# Interface substitutions in a nanobody designed against RlmH

The target was RlmH, the 23S rRNA (pseudouridine(1915)-N(3))-methyltransferase of an uncultured Campylobacter species. The site comprised a β-strand and the helices and loops around it.

Target sequence: IIFNEKIAKAQSSGRSDALRAYDEIYEPNLKGYCVMLDENGSQLDSQEFAQILKSNSQINFFIGGAYGLSQNLKNKAQKVVSLSKMTMAHKVAKLVLFEQIFRGLCINANHPYHK

Starting nanobody (VHH) sequence: QVQLQESGGGLVQAGGSLRLSCAKSGREFNIAIKGWFRQAPGKEREFVAAIIWSDGWTNYADSVKGRFTILRDKGMNTAYLQMNSLEPEDTAVYYCAADAIEQDDFIIKFFWGQGTQVTVSS

Folding the sequences together gives this model.
């Protein structure tokens, strides 16, 4: 995981500063089909996830920091998704997301991995 | 920003060969090409070949096994699809797929390429 010093400082200063810092990084990247990852988002099965991959030419996934994502950002997303109801560290969420992208490619391909 | 461009398509007679390439444009440094897909007219996009970087595992759709090979050039961030013994049923627009991580590690981008046409005449 690439560490961002501005984010780290803002997270040390509290929730409001952290969410504002996330917004500053995320707002310029609201392009394509935007999926916000949030523990309170909708839970998709692997086939629903694969359909998002298949139906959109570019998809940007946004992983919340320690304080999650602002409601402002979530309101601008095409989808707000939960990978799990359990709280996850950023590194764990990233790994799970990569695995779900792989599964989506396999489902779209009828690959045995998804069986 | 970052775009994937396939190239190397064209018209070829049955039994012939083509080599497709997928290259990124833009300043993204952490791109990882995941595989190749194709879409024939009036059909949904379907899997052709995939590669898993961590262990080098490759996989191919049954319809192309033994004829197509996925290759990667790490030094140039380019992936290739070598297509041999082409058949008219291989006619389609071919797309590569990739993901990229922004330097900040908070945004993961997934891309389909723009596509390159492959037409195999009988």
């Amino acid at each position: 995981i690439i560490f961002n010093e501005k984010i780290a400082k803002a997270q040390s200063s509290g929730r409001s500063d952290a969410l504002r810092a996330y917004d500053e990084i995320y707002e310029p990247n609201l392009k394509g089909y935007c999926v916000m990852l949030d523990e309170n988002g909708s839970q998709l099965d692997s086939q629903e996830f694969a359909q998002i991959l298949k139906s959109n030419s570019q998809i940007n996934f946004f992983i919340g920091g320690a304080y999650g994502l602002s409601q402002n950002l979530k309101n601008k997303a095409q989808k707000v998704v939960s990978l799990s109801k359990m709280t996850m560290a950023h590194k764990v969420a990233k790994l799970v997301l990569f695995e779900q992208i792989f599964r989506g490619l396999c489902i779209n391909a009828n690959h045995p991995y998804h069986k | 920003q970052v775009q994937l461009q396939e190239s190397g398509g064209g018209l070829v007679q049955a039994g012939g060969s083509l080599r497709l390439s997928c290259a990124k444009s833009g300043r993204e440094f952490n791109i990882a090409i995941k595989g190749w897909f194709r879409q024939a007219p009036g059909k949904e996009r379907e899997f052709v070949a995939a590669i898993i970087w961590s262990d080098g595992w490759t996989n191919y759709a049954d319809s192309v096994k033994g004829r197509f090979t996925i290759l990667r050039d790490k030094g140039m961030n380019t992936a290739y699809l070598q297509m041999n013994s082409l058949e008219p049923e291989d006619t389609a627009v071919y797309y590569c797929a990739a993901d990229a991580i922004e330097q900040d590690d908070f945004i993961i981008k997934f891309f389909w390429g723009q596509g390159t046409q492959v037409t195999v005449s009988s």

All structures and binding outcomes described here were predicted computationally, not measured. Residues were numbered sequentially along each chain, without an antibody numbering scheme.

In the starting design, the binder's CDR3 ran alongside the target strand, forming backbone hydrogen bonds with target Ile59, Phe61 and Ile63. Each design was made from the running best and compared with it.

## CDR3 along the target strand and helices

I101W enlarged a CDR3 residue that touched target Phe98. In this binder, the substitution was predicted to boost binding, and it was carried forward. Tryptophan kept the Phe98 contact, while binder Lys34, Phe37 and Phe47 gained contacts elsewhere. The broad ring may have covered the hydrophobic helix surface better.

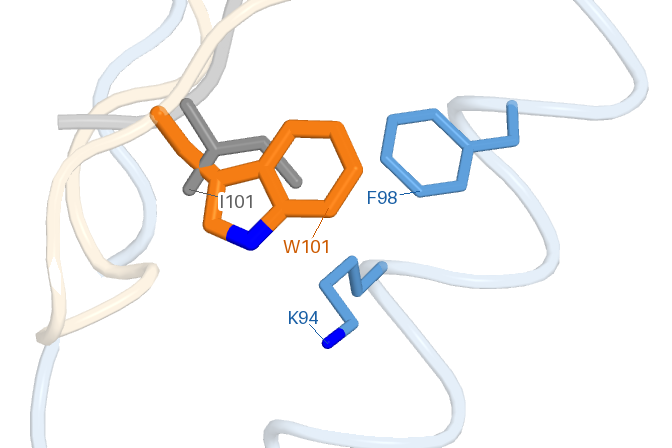
I101W beside target Lys94 and Phe98, with the old side chain in gray, the new one in orange and target residues in blue. Only one of the repeated predictions is pictured each time, with dashes for its possible hydrogen bonds; the description keeps to bonds found in a majority of the models.

D104K reversed the charge of a CDR3 residue lying against target Phe3 and Asn4. Predicted binding under D104K was impaired, and the substitution was dropped. Lysine touched only Phe3, and neighbouring binder Asp105 lost its hydrogen bonding to target His90, suggesting that the change unsettled this part of the loop.

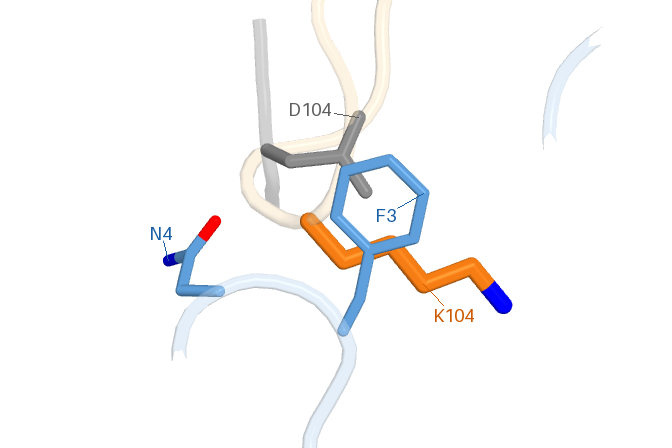
D104K with target Phe3 and Asn4.

I108F replaced a CDR3 isoleucine that contacted target Leu97 and Phe98 and paired with the backbone of Phe61. This design was expected to bind less avidly than the running best. Phenylalanine kept the pairing and touched target Phe61, Leu97 and Ile101, but no longer Phe98. The ring probably fitted less well between strand and helix.

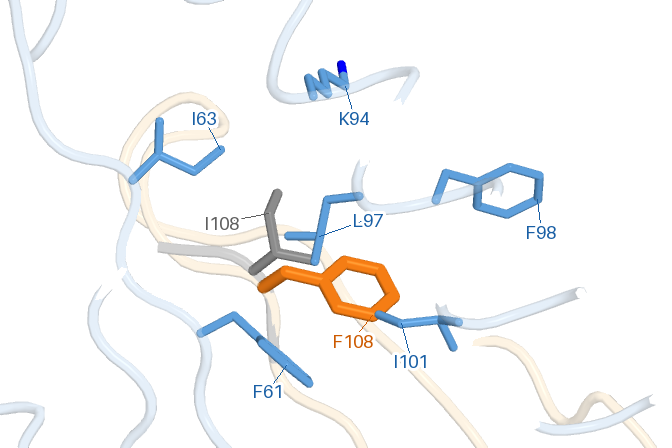
I108F among target Phe61, Leu97, Phe98 and Ile101.

I107M altered the CDR3 residue resting on target Tyr26, Asn29 and Phe62. For the binder carrying it, modelled association was disfavored relative to the running best. Methionine reached the same partners, so its own contacts did not explain the result, although binder Asp105 again lost its hydrogen bonding to target His90.

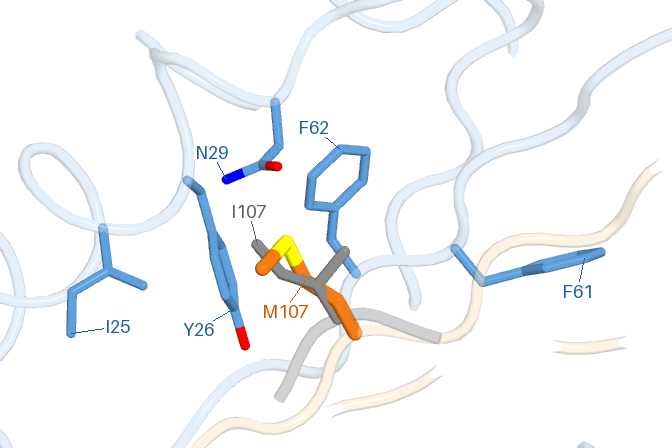
I107M near target Tyr26, Asn29 and Phe62.

F106M removed a CDR3 ring that touched target Ile7, Tyr26 and His90, at a residue whose backbone bonded to target Ile63. For F106M, predicted binding was about steady, and the running best was retained. Methionine kept the backbone bond and traded His90 for target Tyr22, apparently an even exchange.

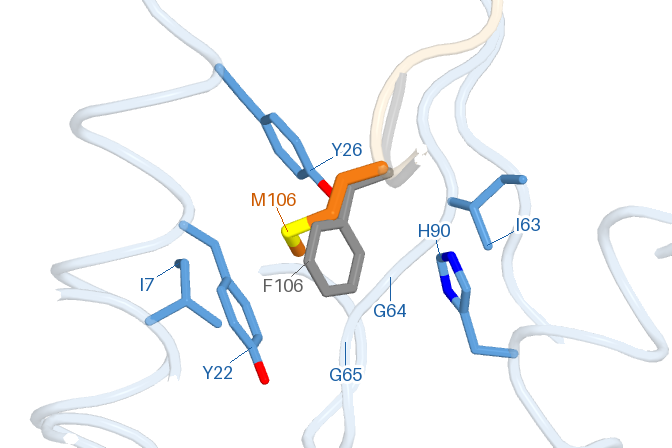
F106M with target Ile7, Tyr22, Tyr26, Ile63 and His90.

## The hydrophobic helix face

D99L replaced a CDR3 aspartate lying against target Phe98. In this binder, the substitution was predicted to boost binding greatly, and I101W+D99L became the running best. Leucine contacted target Phe98 and Ile101, while binder Ala32 and Ile33 reached target Phe98 and Phe102, respectively. Burying a carboxylate against nonpolar groups is costly, so a similarly sized hydrocarbon probably removed a penalty while improving packing.

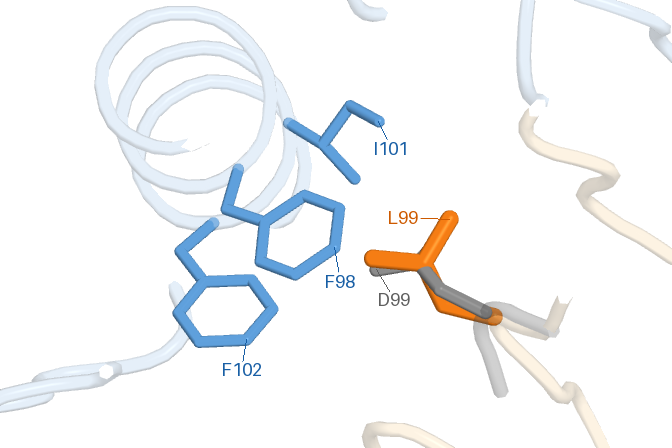
D99L against target Phe98, Ile101 and Phe102.

A32I enlarged the CDR1 alanine that now touched target Phe98. Computed binding under A32I was impaired. Isoleucine found no new partner, and contacts were lost between binder Trp101 and target Lys94 and between binder Phe110 and target Ile101. The added bulk may have displaced CDR3 from the helix.

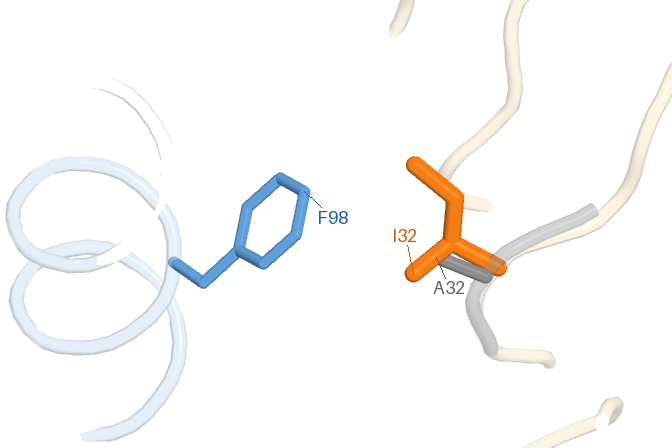
A32I beside target Phe98.

F110L changed a CDR3 residue nestled among target Leu53, Ile59, Ile101 and Leu105. The design was expected to bind far less avidly than the running best. Leucine kept the backbone bond to Ile59 but, of that cluster, packed only against Leu105. It was probably too small to span the pocket.

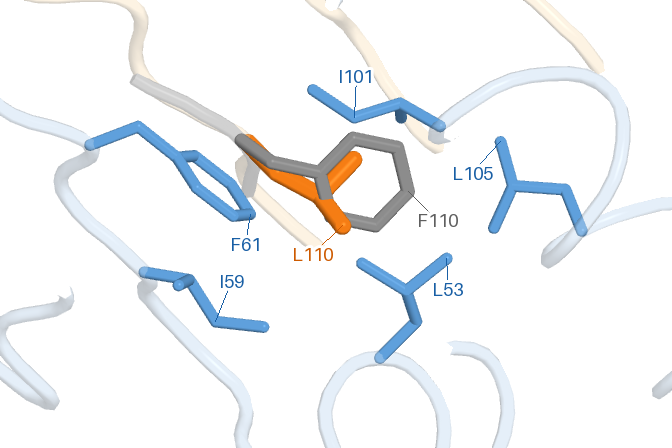
F110L among target Leu53, Ile59, Ile101 and Leu105.

## Around target His90 and Lys94

D105T removed a CDR3 carboxylate that formed a hydrogen bond with target His90 and a salt bridge with target Lys94. For this binder, predicted association was strongly disfavored relative to the running best. Threonine lay against target Ile25 instead, and binder Phe106 lost its backbone bond to target Ile63. The aspartate had apparently anchored the loop.

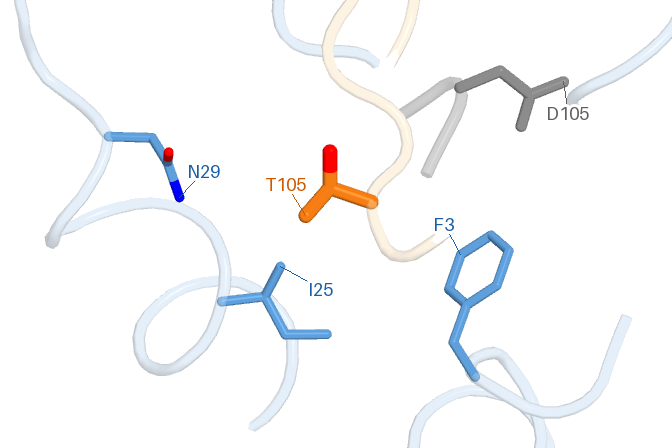
D105T, with the old binder laid onto the new pose, near target Phe3, Ile25 and Asn29.

F106D replaced the ring that, in the current running best, touched target Phe3, Tyr26, Gly64, Gly65 and His90. For F106D, modelled binding was much lower. The new aspartate lost the backbone bond to target Ile63 and took over the interactions of binder Asp105 with His90 and Lys94. Competition between adjacent carboxylates probably pulled the loop out of position.

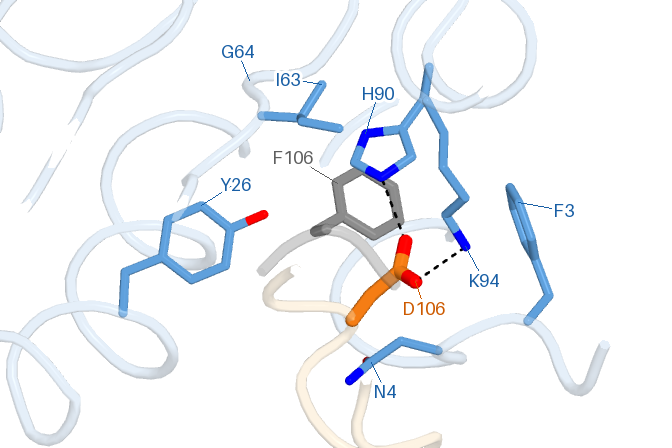
F106D with target Tyr26, Ile63, His90 and Lys94.

## CDR2 and the CDR3 core

I52F enlarged a CDR2 residue in contact with target His111. In this binder, the substitution was predicted to reduce binding. The ring kept His111 and also reached target Phe102 and Tyr113, but binder Arg45, Trp101 and Phe106 each lost an interaction. Accommodating it may have shifted the rest of the interface.

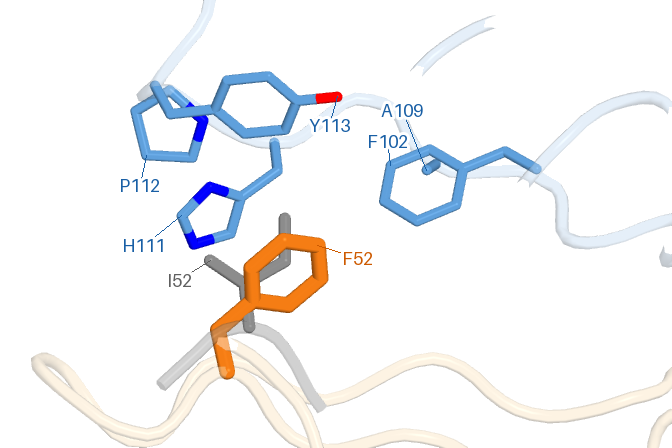
I52F near target Phe102, His111 and Tyr113.

I108T placed a small polar residue in CDR3 where isoleucine touched target Lys94, Leu97 and Phe98. Predicted binding under I108T was severely impaired. Threonine kept the strand pairing and touched target Phe61 and Leu97, but not Lys94 or Phe98, and the loop lost hydrogen bonds to target His90 and Ile63. Together with I108F, this suggested a need for a medium-sized nonpolar side chain.

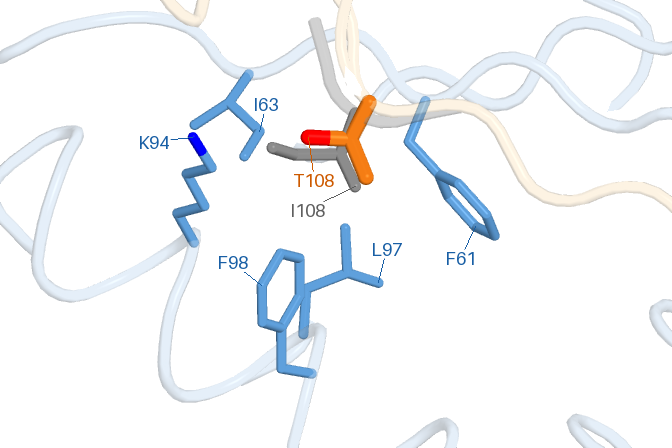
I108T among target Phe61, Lys94, Leu97 and Phe98.

F110V shortened the CDR3 side chain that bridged target Leu53, Ile59, Ile101 and Leu105. The design was expected to bind far less avidly than the running best. It could not be placed reliably on the target, so its contacts remained unknown. An underfilled pocket, as inferred for leucine, was a plausible cause.

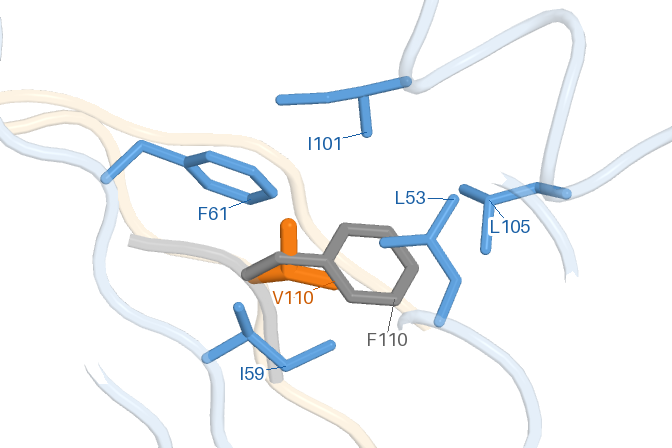
F110V with target Leu53, Ile59, Ile101 and Leu105.

N59M replaced a CDR2 asparagine that touched target Asn108 and hydrogen-bonded to its backbone. For the binder carrying it, computed association was disfavored relative to the running best. Methionine lay against target Phe102 and Cys106 instead, and these nonpolar contacts seemingly failed to make up for the hydrogen bond and for contacts lost elsewhere.

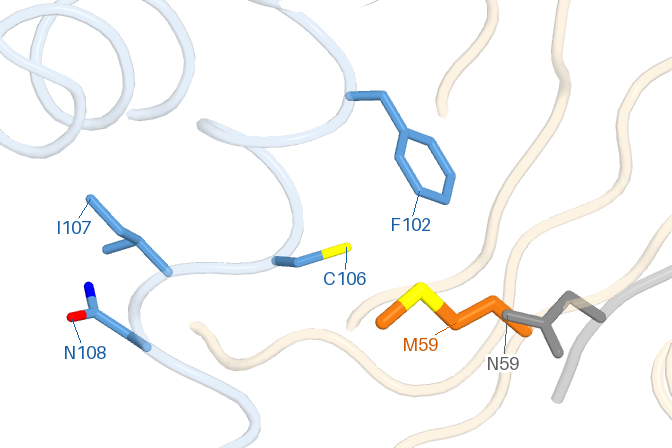
N59M near target Phe102, Cys106 and Asn108.

## The surface beside target Tyr26

F106G removed the CDR3 side chain that spread across target Phe3, Tyr26, Gly64, Gly65 and His90. For F106G, predicted binding was lower. Glycine kept the backbone bond to target Ile63 and added one to Tyr26, but the ring's packing was gone, and binder Asp105 lost hold of His90. Greater loop flexibility may also have contributed.

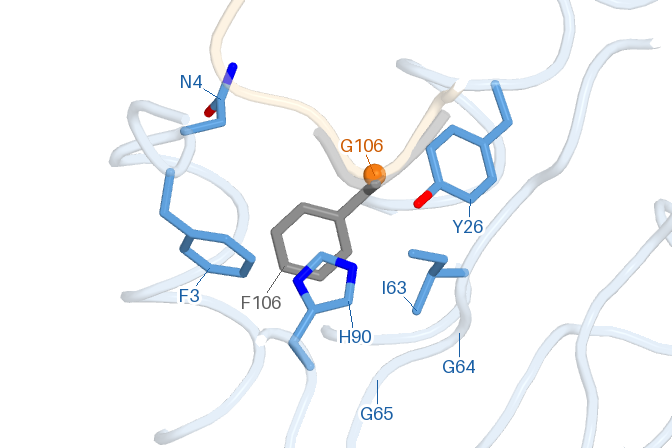
F106G with target Phe3, Tyr26, Ile63 and His90.

F106R put a long, positively charged side chain in place of the same ring, next to target Tyr26 and His90. In this binder, the substitution was predicted to leave binding essentially unaltered, and it was not adopted. Arginine kept both contacts and the Ile63 backbone bond, and hydrogen-bonded to target Tyr22. As with methionine, a long side chain appeared able to stand in for the ring.

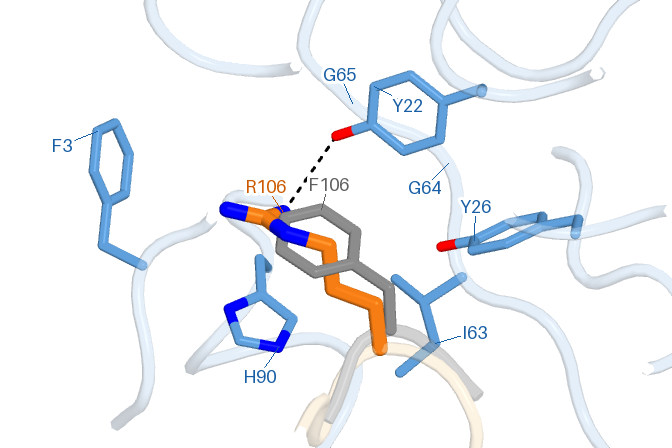
F106R beside target Tyr22, Tyr26, Ile63 and His90.

## CDR2 and the loop at target Asn108

N59K lengthened the CDR2 residue that touched target Asn108 and bonded to its backbone. Modelled binding under N59K was roughly preserved, and the running best was unchanged. Lysine also donated a hydrogen bond to that backbone, which probably explained why it was tolerated where methionine was not.

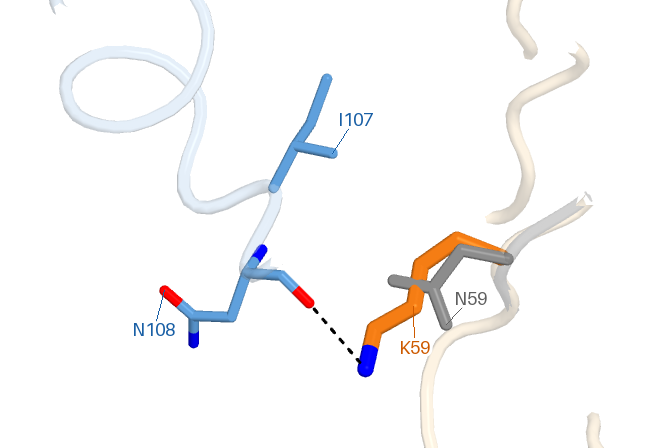
N59K beside target Ile107 and Asn108.

N59S shortened the same binder asparagine opposite target Asn108. The design was expected to bind about as avidly as the running best and was not carried forward. Serine likewise kept the bond to the target backbone, suggesting that hydrogen bonding mattered more here than length or charge.

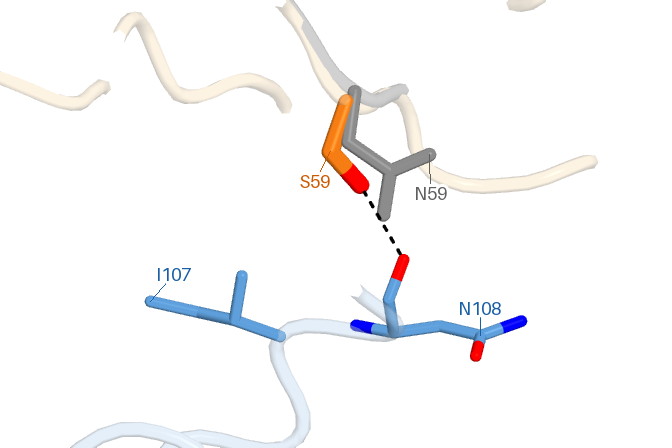
N59S beside target Ile107 and Asn108.

## The interface as a whole

The best design overall was I101W+D99L. It was predicted to bind far better than the starting nanobody, and its interface was modelled with confidence.

Final sequence: QVQLQESGGGLVQAGGSLRLSCAKSGREFNIAIKGWFRQAPGKEREFVAAIIWSDGWTNYADSVKGRFTILRDKGMNTAYLQMNSLEPEDTAVYYCAALAWEQDDFIIKFFWGQGTQVTVSS

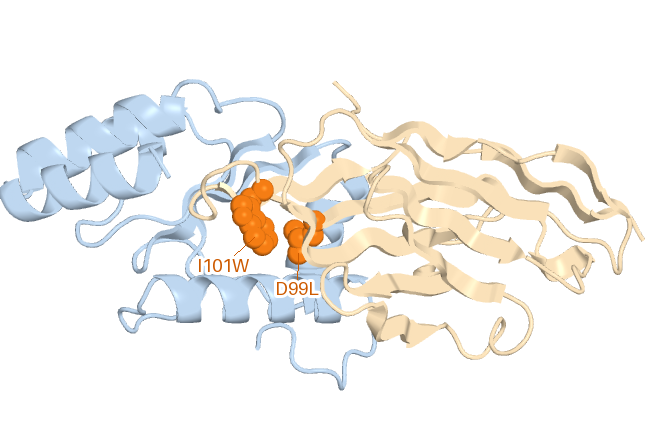
The whole final complex, with the target in pale blue, the binder in pale orange and the I101W+D99L side chains as orange spheres.

The predictions favored a binder that paired with the target strand and its flanking residues through the backbones of positions 106, 108, 110 and 112, while covering the adjacent helix with well-fitted nonpolar side chains. The preferred binder residues were leucine at 99 against target Phe98 and Ile101, tryptophan at 101, isoleucine at 107 and 108, and phenylalanine at 110. Polar groups were favored where they had specific partners: binder Asp105 opposite target His90 and Lys94, and a hydrogen-bond donor at 59 for the backbone of target Asn108. Binder position 106 accepted phenylalanine, methionine or arginine.

The largest predicted losses came from shrinking binder Phe110, placing threonine at 105 or 108, or introducing aspartate at 106. Glycine at 106, lysine at 104, methionine at 59 or 107, and added bulk at 32, 52 or 108 were also disfavored, even where the new side chain gained contacts of its own.